# An antibody Fv against a RusA-like endonuclease

The target is a Holliday junction resolvase, a RusA-like endonuclease from Clostridia: MVTFTIPGRPVPKQRPRTGRNGRIYTPKKSRSYEETVGWAGKQVFKNPYDGPVKLQVNVYLSAPGGDLDNYVKSIQDGLNGIAWRDDRQVTRLKAGLFVRPGVKERAEVVVQELRNEPPR

The starting binder is an antibody Fv: VH: EVQLVESGAEVKKPGSSVKVSCKASGDILYPELISWVRQAPGQGLEWMGGIVPVIRYTNYAQKFQGRVTITADESTSTAYMELSSLRSEDTAVYYCARFPLPKNPNPSNDTDRDVWGQGTTVTVSS VL: QSALTQPASVSGSLGQSVTISCTGSSSYVGEYGGVSWYQQHPGKAPNLMIYDTKRASGVSNRFSGSKSGNTASLTISGLQAEDEADYYCSSIASNFSVVFGGGTKLTVL

Predicted complex (target, then binder):
């Protein structure tokens, strides 16, 4: 089980867009945050988990922002290849969004491999 | 290609402040850590602090906490470092540097290299 | 006190090899970290030579980086006069703080 904090204001996933040449792309701000998430994750994961995982994400904002699911998506995409090899390994998800003036903006992340947990 | 150009040399009196600018010719919004690193004459490199503009995040070395302020203006692609309460031991060359934070670094890719400004000499004397 | 420790100086003869060490914690150097190496000639900004254990674009294959445990190493083979410079190791922590080693002056004899 790995617990870590991604500092700074989280950026919600923006939907992929079609460019002028017809190619699908992720807007620069979303891509930049995903790279930042991946960098933070590399400091706490030496190797990706191979089995199913539980992802827990708590998002802290000092002012209203995007929807919780888009924050989760940006963090999940940033940890893909870092905490796990493929997003399909994320089989359990727990998430919260907290918006309060003066809070230190961040995302708190827990990743737990479920390989050794008994089925219920 | 990114280049960093710093503001010109400054001569300051003790107790005053200095504000050094660092203008990027490229996109400063990518997952970059924009840092200020100083070097006193004959001394080593000393990190002062940095900003990650995409997440509106700043961090400062403990030694400079309370005296240093680092900001970025995305509209002008310019970062700033202000150091207050100057002393003679603050005489140094002040570098800005862009440290890329790629998820999957590839050092054969030029965008995964850091970029340094030319340095700004700040002299603090009475 | 720096979180990264380097020798103050090293020397080697033309054509020989030299290795500069950089020791820190597992979070800076070891299992969870990574070290960059910079070359600095007098009056110039630092120049990236090694990122983690890989050469930066355009850097001669005479420069190599490695690590074992909590020690990173910069090895310069076939020493040339222009290799005489100061060398710094550096690491970036998960909170985006940066640490530099104290620097190593390389003298080419």
């Amino acid at each position: 089980m790995v617990t870590f904090t991604i500092p700074g204001r989280p950026v919600p996933k923006q939907r992929p867009r079609t460019g002028r040449n017809g190619r699908i792309y992720t807007p620069k701000k979303s891509r930049s945050y995903e790279e930042t998430v991946g960098w933070a994750g590399k400091q706490v994961f030496k190797n990706p988990y191979d089995g199913p995982v539980k992802l827990q994400v708590n998002v802290y904002l000092s002012a209203p922002g995007g929807d919780l699911d888009n924050y989760v998506k940006s963090i999940q995409d940033g940890l893909n290849g870092i905490a796990w090899r493929d997003d399909r390994q994320v089989t359990r998800l727990k998430a919260g969004l907290f918006v309060r003036p003066g809070v230190k903006e961040r995302a708190e992340v827990v990743v737990q491999e479920l390989r050794n947990e008994p089925p219920r | 290609e990114v280049q960093l150009v710093e503001s010109g040399a400054e001569v300051k009196k003790p107790g005053s402040s200095v504000k050094v600018s660092c203008k990027a010719s490229g996109d400063i919004l990518y997952p970059e850590l924009i840092s200020w690193v100083r070097q006193a004459p004959g001394q080593g490199l000393e990190w002062m602090g940095g900003i990650v503009p995409v997440i509106r995040y700043t961090n400062y070395a403990q030694k400079f906490q309370g005296r240093v302020t680092i900001t970025a203006d995305e509209s002008t692609s310019t970062a700033y470092m202000e150091l207050s309460s100057l002393r003679s031991e603050d005489t140094a060359v002040y570098y800005c540097a862009r440290f890329p934070l790629p998820k999957n670094p590839n050092p054969s890719n030029d965008t995964d290299r850091d970029v340094w400004g030319q340095g700004t000499t700040v002299t603090v004397s009475s | 006190q720096s979180a990264l420790t380097q020798p103050a100086s090293v020397s080697g003869s033309l054509g020989q090899s030299v290795t500069i060490s950089c020791t820190g914690s597992s979070s800076y150097v070891g299992e969870y970290g990574g070290v960059s190496w910079y070359q600095q000639h007098p009056g110039k900004a630092p120049n990236l030579m090694i990122y983690d254990t890989k050469r930066a674009s355009g850097v001669s294959n005479r420069f190599s980086g490695s690590k074992s445990g909590n020690t990173a190493s910069l090895t310069i083979s076939g020493l040339q006069a222009e290799d005489e410079a100061d060398y710094y190791c550096s690491s970036i922590a998960s909170n985006f703080s940066v640490v530099f080693g104290g620097g190593t002056k390389l003298t080419v004899l």

The site is largely helical. Target K28, K29, S32, Y33, E35 and T36 lead to W39 and Q43, with the P7–R9 segment alongside, a loop carrying K46 beyond, and a recess around G38, D77, G78, N80 and I82. The heavy chain covers the K28 end and the recess, the light chain covers the Q43 end, and both meet target W39.

All structures and binding outcomes here come from computed predictions of the interface, not from measurement. Binder residues are marked heavy or light, and numbering is sequential along each chain. Each round is compared with the parent sequence, the best design up to that point.

## The light chain around target Q43 and W39

Round 1 makes light Y32N in CDR-L1, where the tyrosine lies against target Q43 and V44. The mutation yields a binder predicted to grip the target more firmly than the parent sequence, and it is carried forward. Asparagine keeps the contact with Q43 and gives up V44, which suggests that a compact polar group fits here better than an aromatic ring.

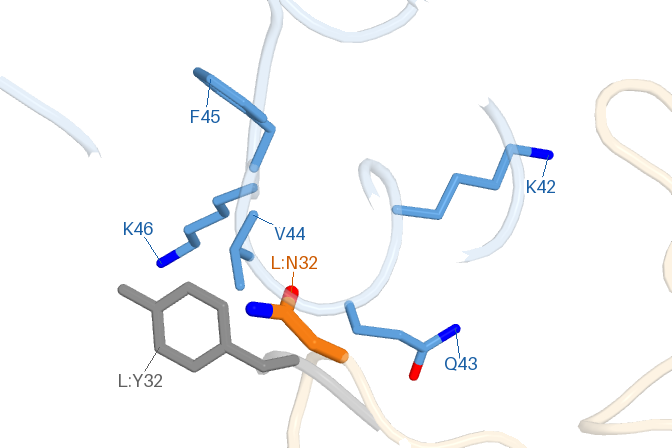
Light Y32N beside target K42 through K46, with the old side chain in gray, the new one in orange and target residues in blue. Here and below, any dashes link polar atoms that lie close in one sampled model; a bond that most other predictions lack is treated as absent in the text.

Round 2 makes light S94D in CDR-L3, where the serine grazes target P7, W39 and Q43. The mutation renders the binder far less potent in predicted binding, and serine stays. No reliable bound arrangement emerges, so the new contacts are unknown. A plausible cost is that a carboxylate must shed water beside a partly nonpolar surface.

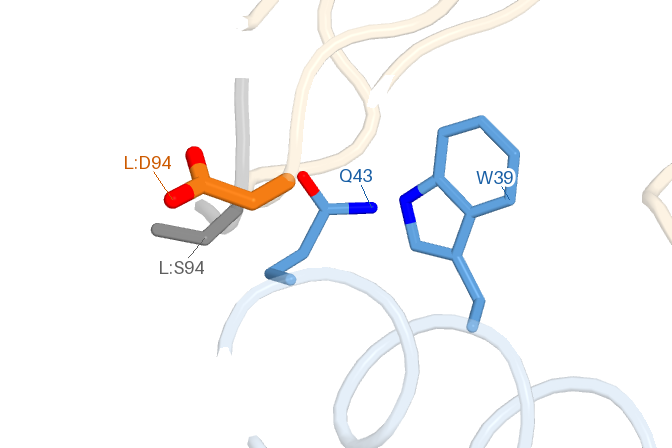
Light S94D with target W39 and Q43.

Round 3 makes light A93P next door, at an alanine that only brushes target W39. With this mutation, the binder is expected to grip the target much worse, and the parent sequence stands. The complex cannot be modelled with confidence. Since alanine offers so little contact, proline probably acts on the loop itself, restricting the backbone and removing an amide hydrogen.

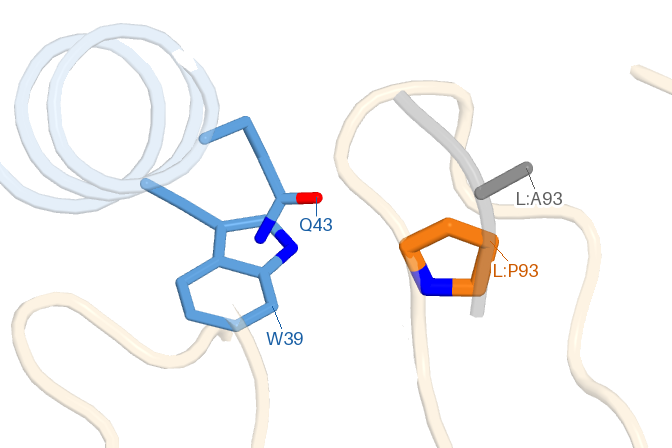
Light A93P with target W39 and Q43.

## CDR-H2 and the light-chain loops

Round 4 makes heavy V54S in CDR-H2, where the valine rests on target S32. Once assessed, the binder is predicted to underperform the parent sequence by a wide margin, and valine is retained. The variant's placement on the target is uncertain. Serine is smaller and polar, so it likely forfeits the nonpolar cover that valine gives this helix.

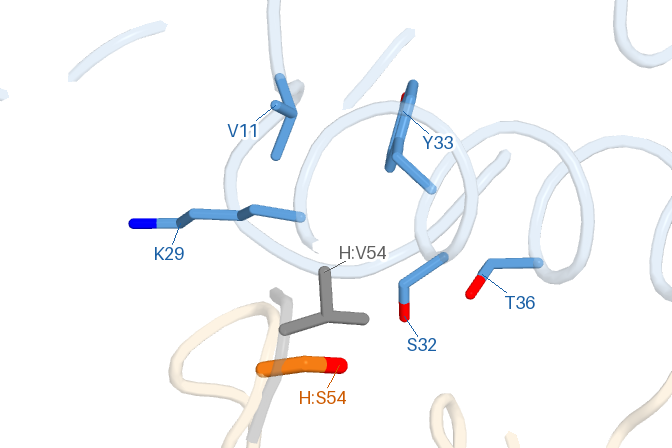
Heavy V54S with target V11, K29, S32, Y33 and T36.

Round 5 makes light G33I in CDR-L1, at a glycine with no lasting target contact. Carrying it, the binder is predicted to bind better than the parent sequence, and the mutation joins light Y32N. The isoleucine just reaches target Q43. So slight a contact may not explain the gain, and a branched residue could also help by steadying the loop.

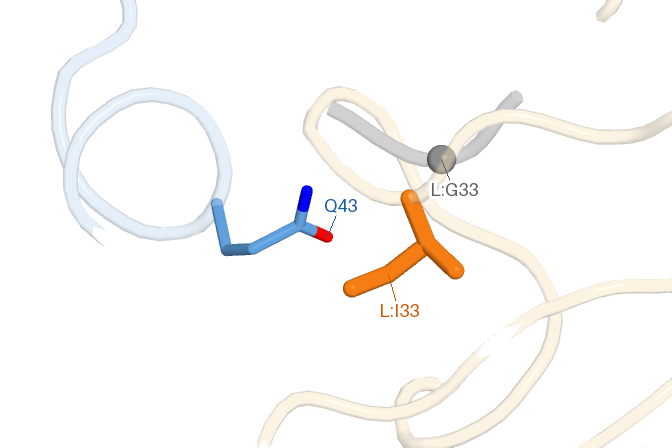
Light G33I with target Q43.

Round 6 makes light A93W, again replacing the alanine at the edge of target W39. Taken on its own, the mutation appears to disfavor modelled binding strongly, and it is dropped. Despite its size, tryptophan still only skims W39. Together with the proline result, this suggests that CDR-L3 needs a small, undemanding residue here to hold its shape.

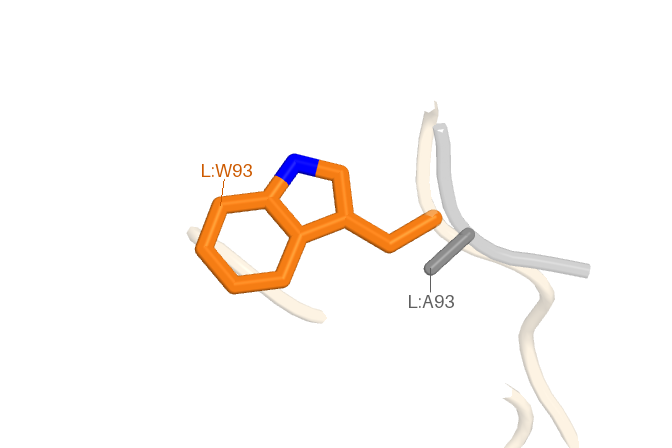
Light A93W, with no target residue near enough to be drawn.

Round 7 makes heavy R56N in CDR-H2. The arginine leans on target R9, with its positive charge close to those of R9 and K29. The mutation yields a binder computed to grip about as firmly as the parent sequence, which is kept. Asparagine makes no persistent target contact, so relief from repulsion and loss of packing may roughly cancel.

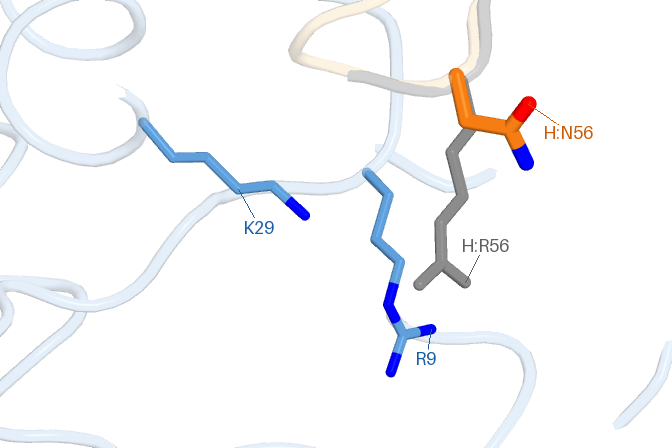
Heavy R56N with target R9 and K29.

## From target P7 across W39 to K46

Round 8 combines heavy Y57L/light I92Y. The heavy tyrosine covers target P7 and G8, while the light isoleucine sits against target W39. The pair renders the binder much less potent in predicted binding, and neither mutation is kept. There is no dependable model of the complex. Leucine may miss the fit of a flat ring against proline, or tyrosine may crowd W39, but the effects cannot be separated.

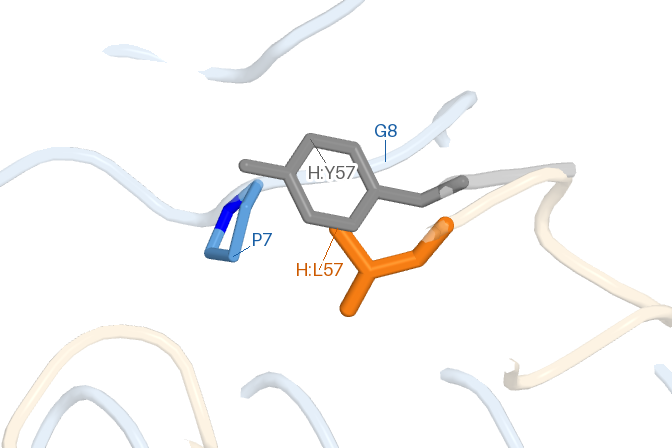
Heavy Y57L with target P7 and G8.

Round 9 makes heavy L101M in CDR-H3, where the leucine presses on target W39. With this mutation, the binder is expected to grip about the same, and leucine remains. Methionine meets W39 too, so a flexible hydrophobic chain of similar size seems able to serve the indole ring equally well.

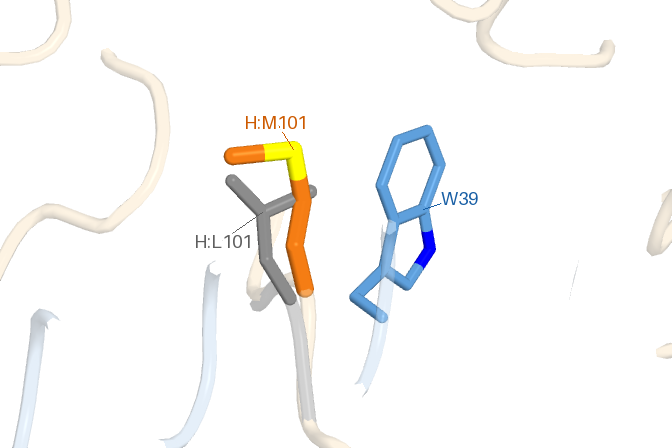
Heavy L101M with target W39.

Round 10 makes light N32W. In the current parent sequence, the asparagine touches target Q43 and hydrogen-bonds to the backbone of target K42 and F45. On assessment, the binder falls far short of the parent sequence in predicted binding, and asparagine stays.

Tryptophan loses those hydrogen bonds and lies against target K46, while light E31 loses both its packing and its salt bridge with that lysine. Heavy Y30 gains contacts with target K28 and S32, evidently without compensating. As with the original tyrosine, a large ring seems less suited to this helix end than a small amide that can pair with exposed backbone.

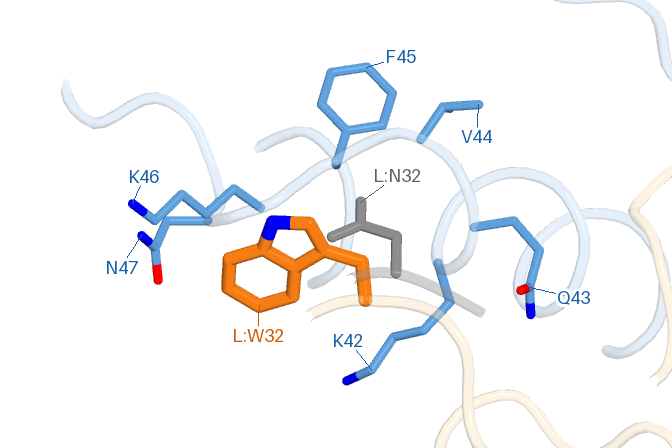
Light N32W with target K42 through N47.

## The helical face and the recess at target G78

Round 11 combines heavy V54D/L101H. The valine now contacts target K29 and S32, and the leucine contacts target W39. Carrying both mutations, the binder is predicted to bind far worse than the parent sequence, and both are discarded. No trustworthy binding geometry is found. Each mutation puts a polar group at a packing position, and either could be responsible. Any attraction between aspartate and target K29 is apparently too little to rescue the pair.

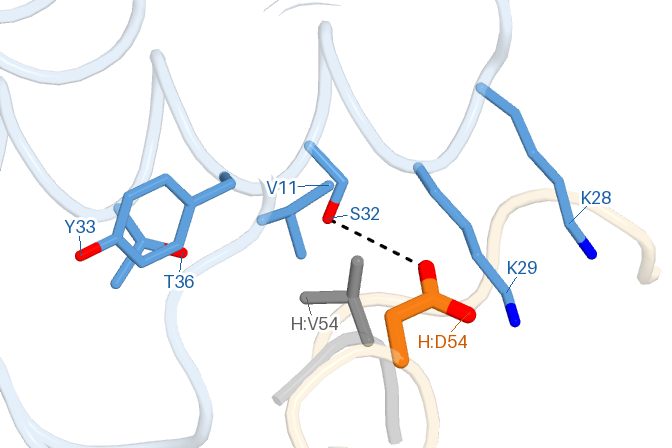
Heavy V54D with target V11, K28, K29, S32, Y33 and T36.

Round 12 makes heavy K103Q in CDR-H3. The lysine lies along target G38 and I82 and hydrogen-bonds to the backbone of target D77, G78 and N80, while its own backbone bonds to target E35. By itself, the mutation appears to disfavor predicted binding sharply, and lysine is retained. The variant cannot be placed reliably. Lysine's ammonium group suits a cluster of backbone carbonyls, and the shorter, neutral glutamine probably cannot satisfy them in the same way.

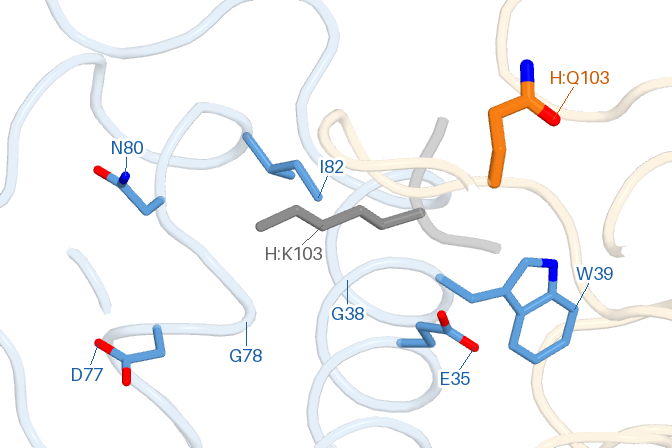
Heavy K103Q with target E35, G38, W39, D77, G78, N80 and I82.

Round 13 combines heavy P31H/light F96Y. The proline in CDR-H1 rests on target S32 and E35, and the phenylalanine in CDR-L3 nestles among target P7, T36 and W39. The pair yields a binder expected to grip far less firmly than the parent sequence, and it is set aside. The bound orientation is left in doubt. Histidine may fit poorly against the helix, or the added hydroxyl may lack room or a partner, and neither change is tested alone.

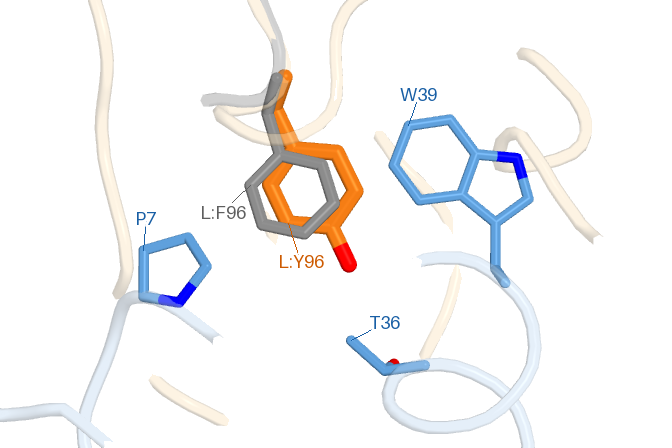
Light F96Y, laid onto the earlier design's pose, with target P7, T36 and W39.

Round 14 makes heavy K103Y, replacing the lysine that reaches past target G38 and I82 to the backbone around target G78. The mutation renders the binder far less potent in computed binding, and the parent sequence is unchanged. No convincing complex results. Neither a neutral amide nor an aromatic ring substitutes for lysine, which suggests that the recess favors a slender chain with a positive tip.

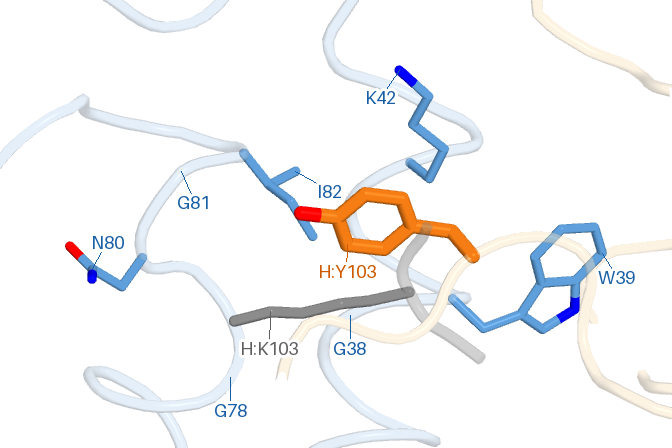
Heavy K103Y with target G38, W39, K42, G78, N80, G81 and I82.

## The flanks of target W39

Round 15 makes light S94L, at a serine now in faint contact with target P7 and W39. With this mutation, the binder is predicted to grip the target better, and leucine enters the parent sequence. It settles against target A40 and Q43. The likely benefit is nonpolar packing on a part of the helix that serine leaves open, which also fits the poor result for aspartate.

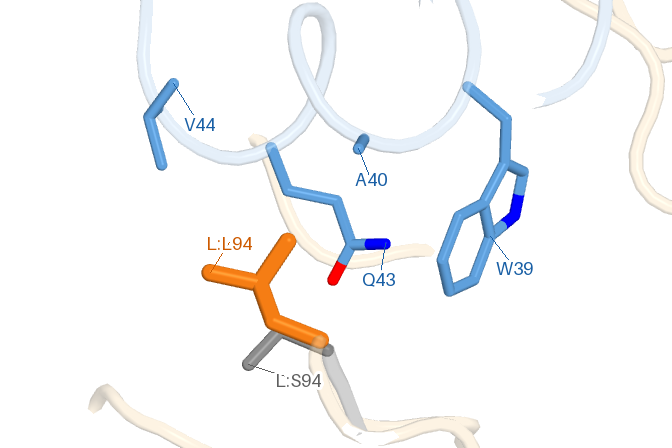
Light S94L with target W39, A40, Q43 and V44.

Round 16 combines heavy E32A/P102G. The glutamate in CDR-H1 has no stable target contact, and the proline in CDR-H3 lightly touches target E35 and W39. When assessed, the binder is predicted to outperform the parent sequence, and both mutations are kept.

Alanine likewise makes no stable contact, and glycine retains the same light ones. Nearby, heavy K103 gains packing against target G78 but loses its hydrogen bond to target N80, and light F96 loses contact with target T36. These shifts do not clearly explain the gain. Glycine may let CDR-H3 adjust, or removing a negative charge may help, but neither mutation can be credited alone.

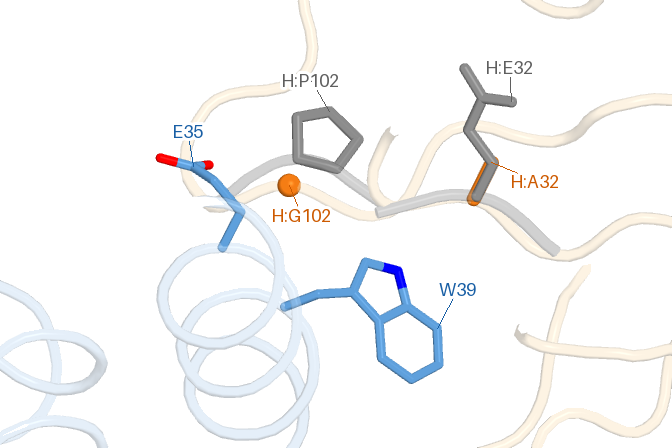
Heavy E32A/P102G with target E35 and W39.

## The interface as a whole

The best design of the series carries light Y32N/G33I/S94L and heavy E32A/P102G. It ranks far above the start in predicted binding, and its interface is modelled with confidence.

Its sequence is: VH: EVQLVESGAEVKKPGSSVKVSCKASGDILYPALISWVRQAPGQGLEWMGGIVPVIRYTNYAQKFQGRVTITADESTSTAYMELSSLRSEDTAVYYCARFPLGKNPNPSNDTDRDVWGQGTTVTVSS VL: QSALTQPASVSGSLGQSVTISCTGSSSYVGENIGVSWYQQHPGKAPNLMIYDTKRASGVSNRFSGSKSGNTASLTISGLQAEDEADYYCSSIALNFSVVFGGGTKLTVL

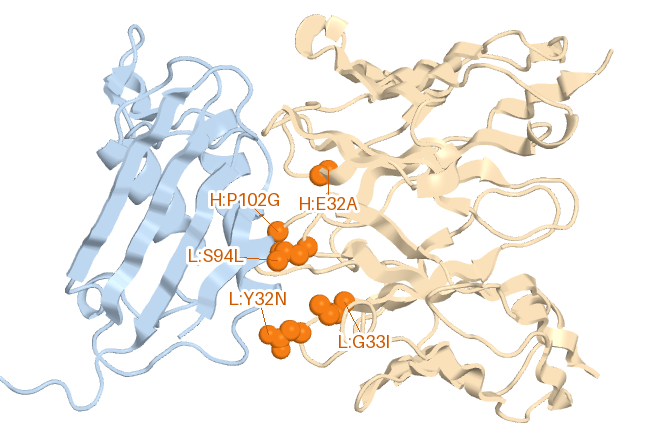
The whole final complex, with the target in pale blue, the binder in pale orange and the side chains that differ from the start as orange spheres.

The predictions favor a binder that places a lysine, heavy K103, against the backbone of target D77 and G78, and surrounds target W39 with hydrophobic side chains. Leucine or methionine serves at heavy 101, alongside light I92 and F96, and light L94 extends the patch to target A40 and Q43. Toward target K46, they favor a small amide at light 32 and isoleucine over glycine at light 33, with light E31 free to form its salt bridge.

At the other end, they favor nonpolar valine at heavy 54, while heavy 56 accepts either arginine or asparagine. Heavy D27 pairs with target K28 and heavy I55 bonds to the backbone of target R9, though neither is varied. Heavy P31 and Y57 add packing, but like light I92 and F96 they are changed only in paired mutations, so their individual needs are less certain.

The predictions argue against replacing heavy K103, putting polar residues at heavy 54 or an acid at light 94, placing large rings at light 32, and exchanging light A93 for proline or a bulky side chain.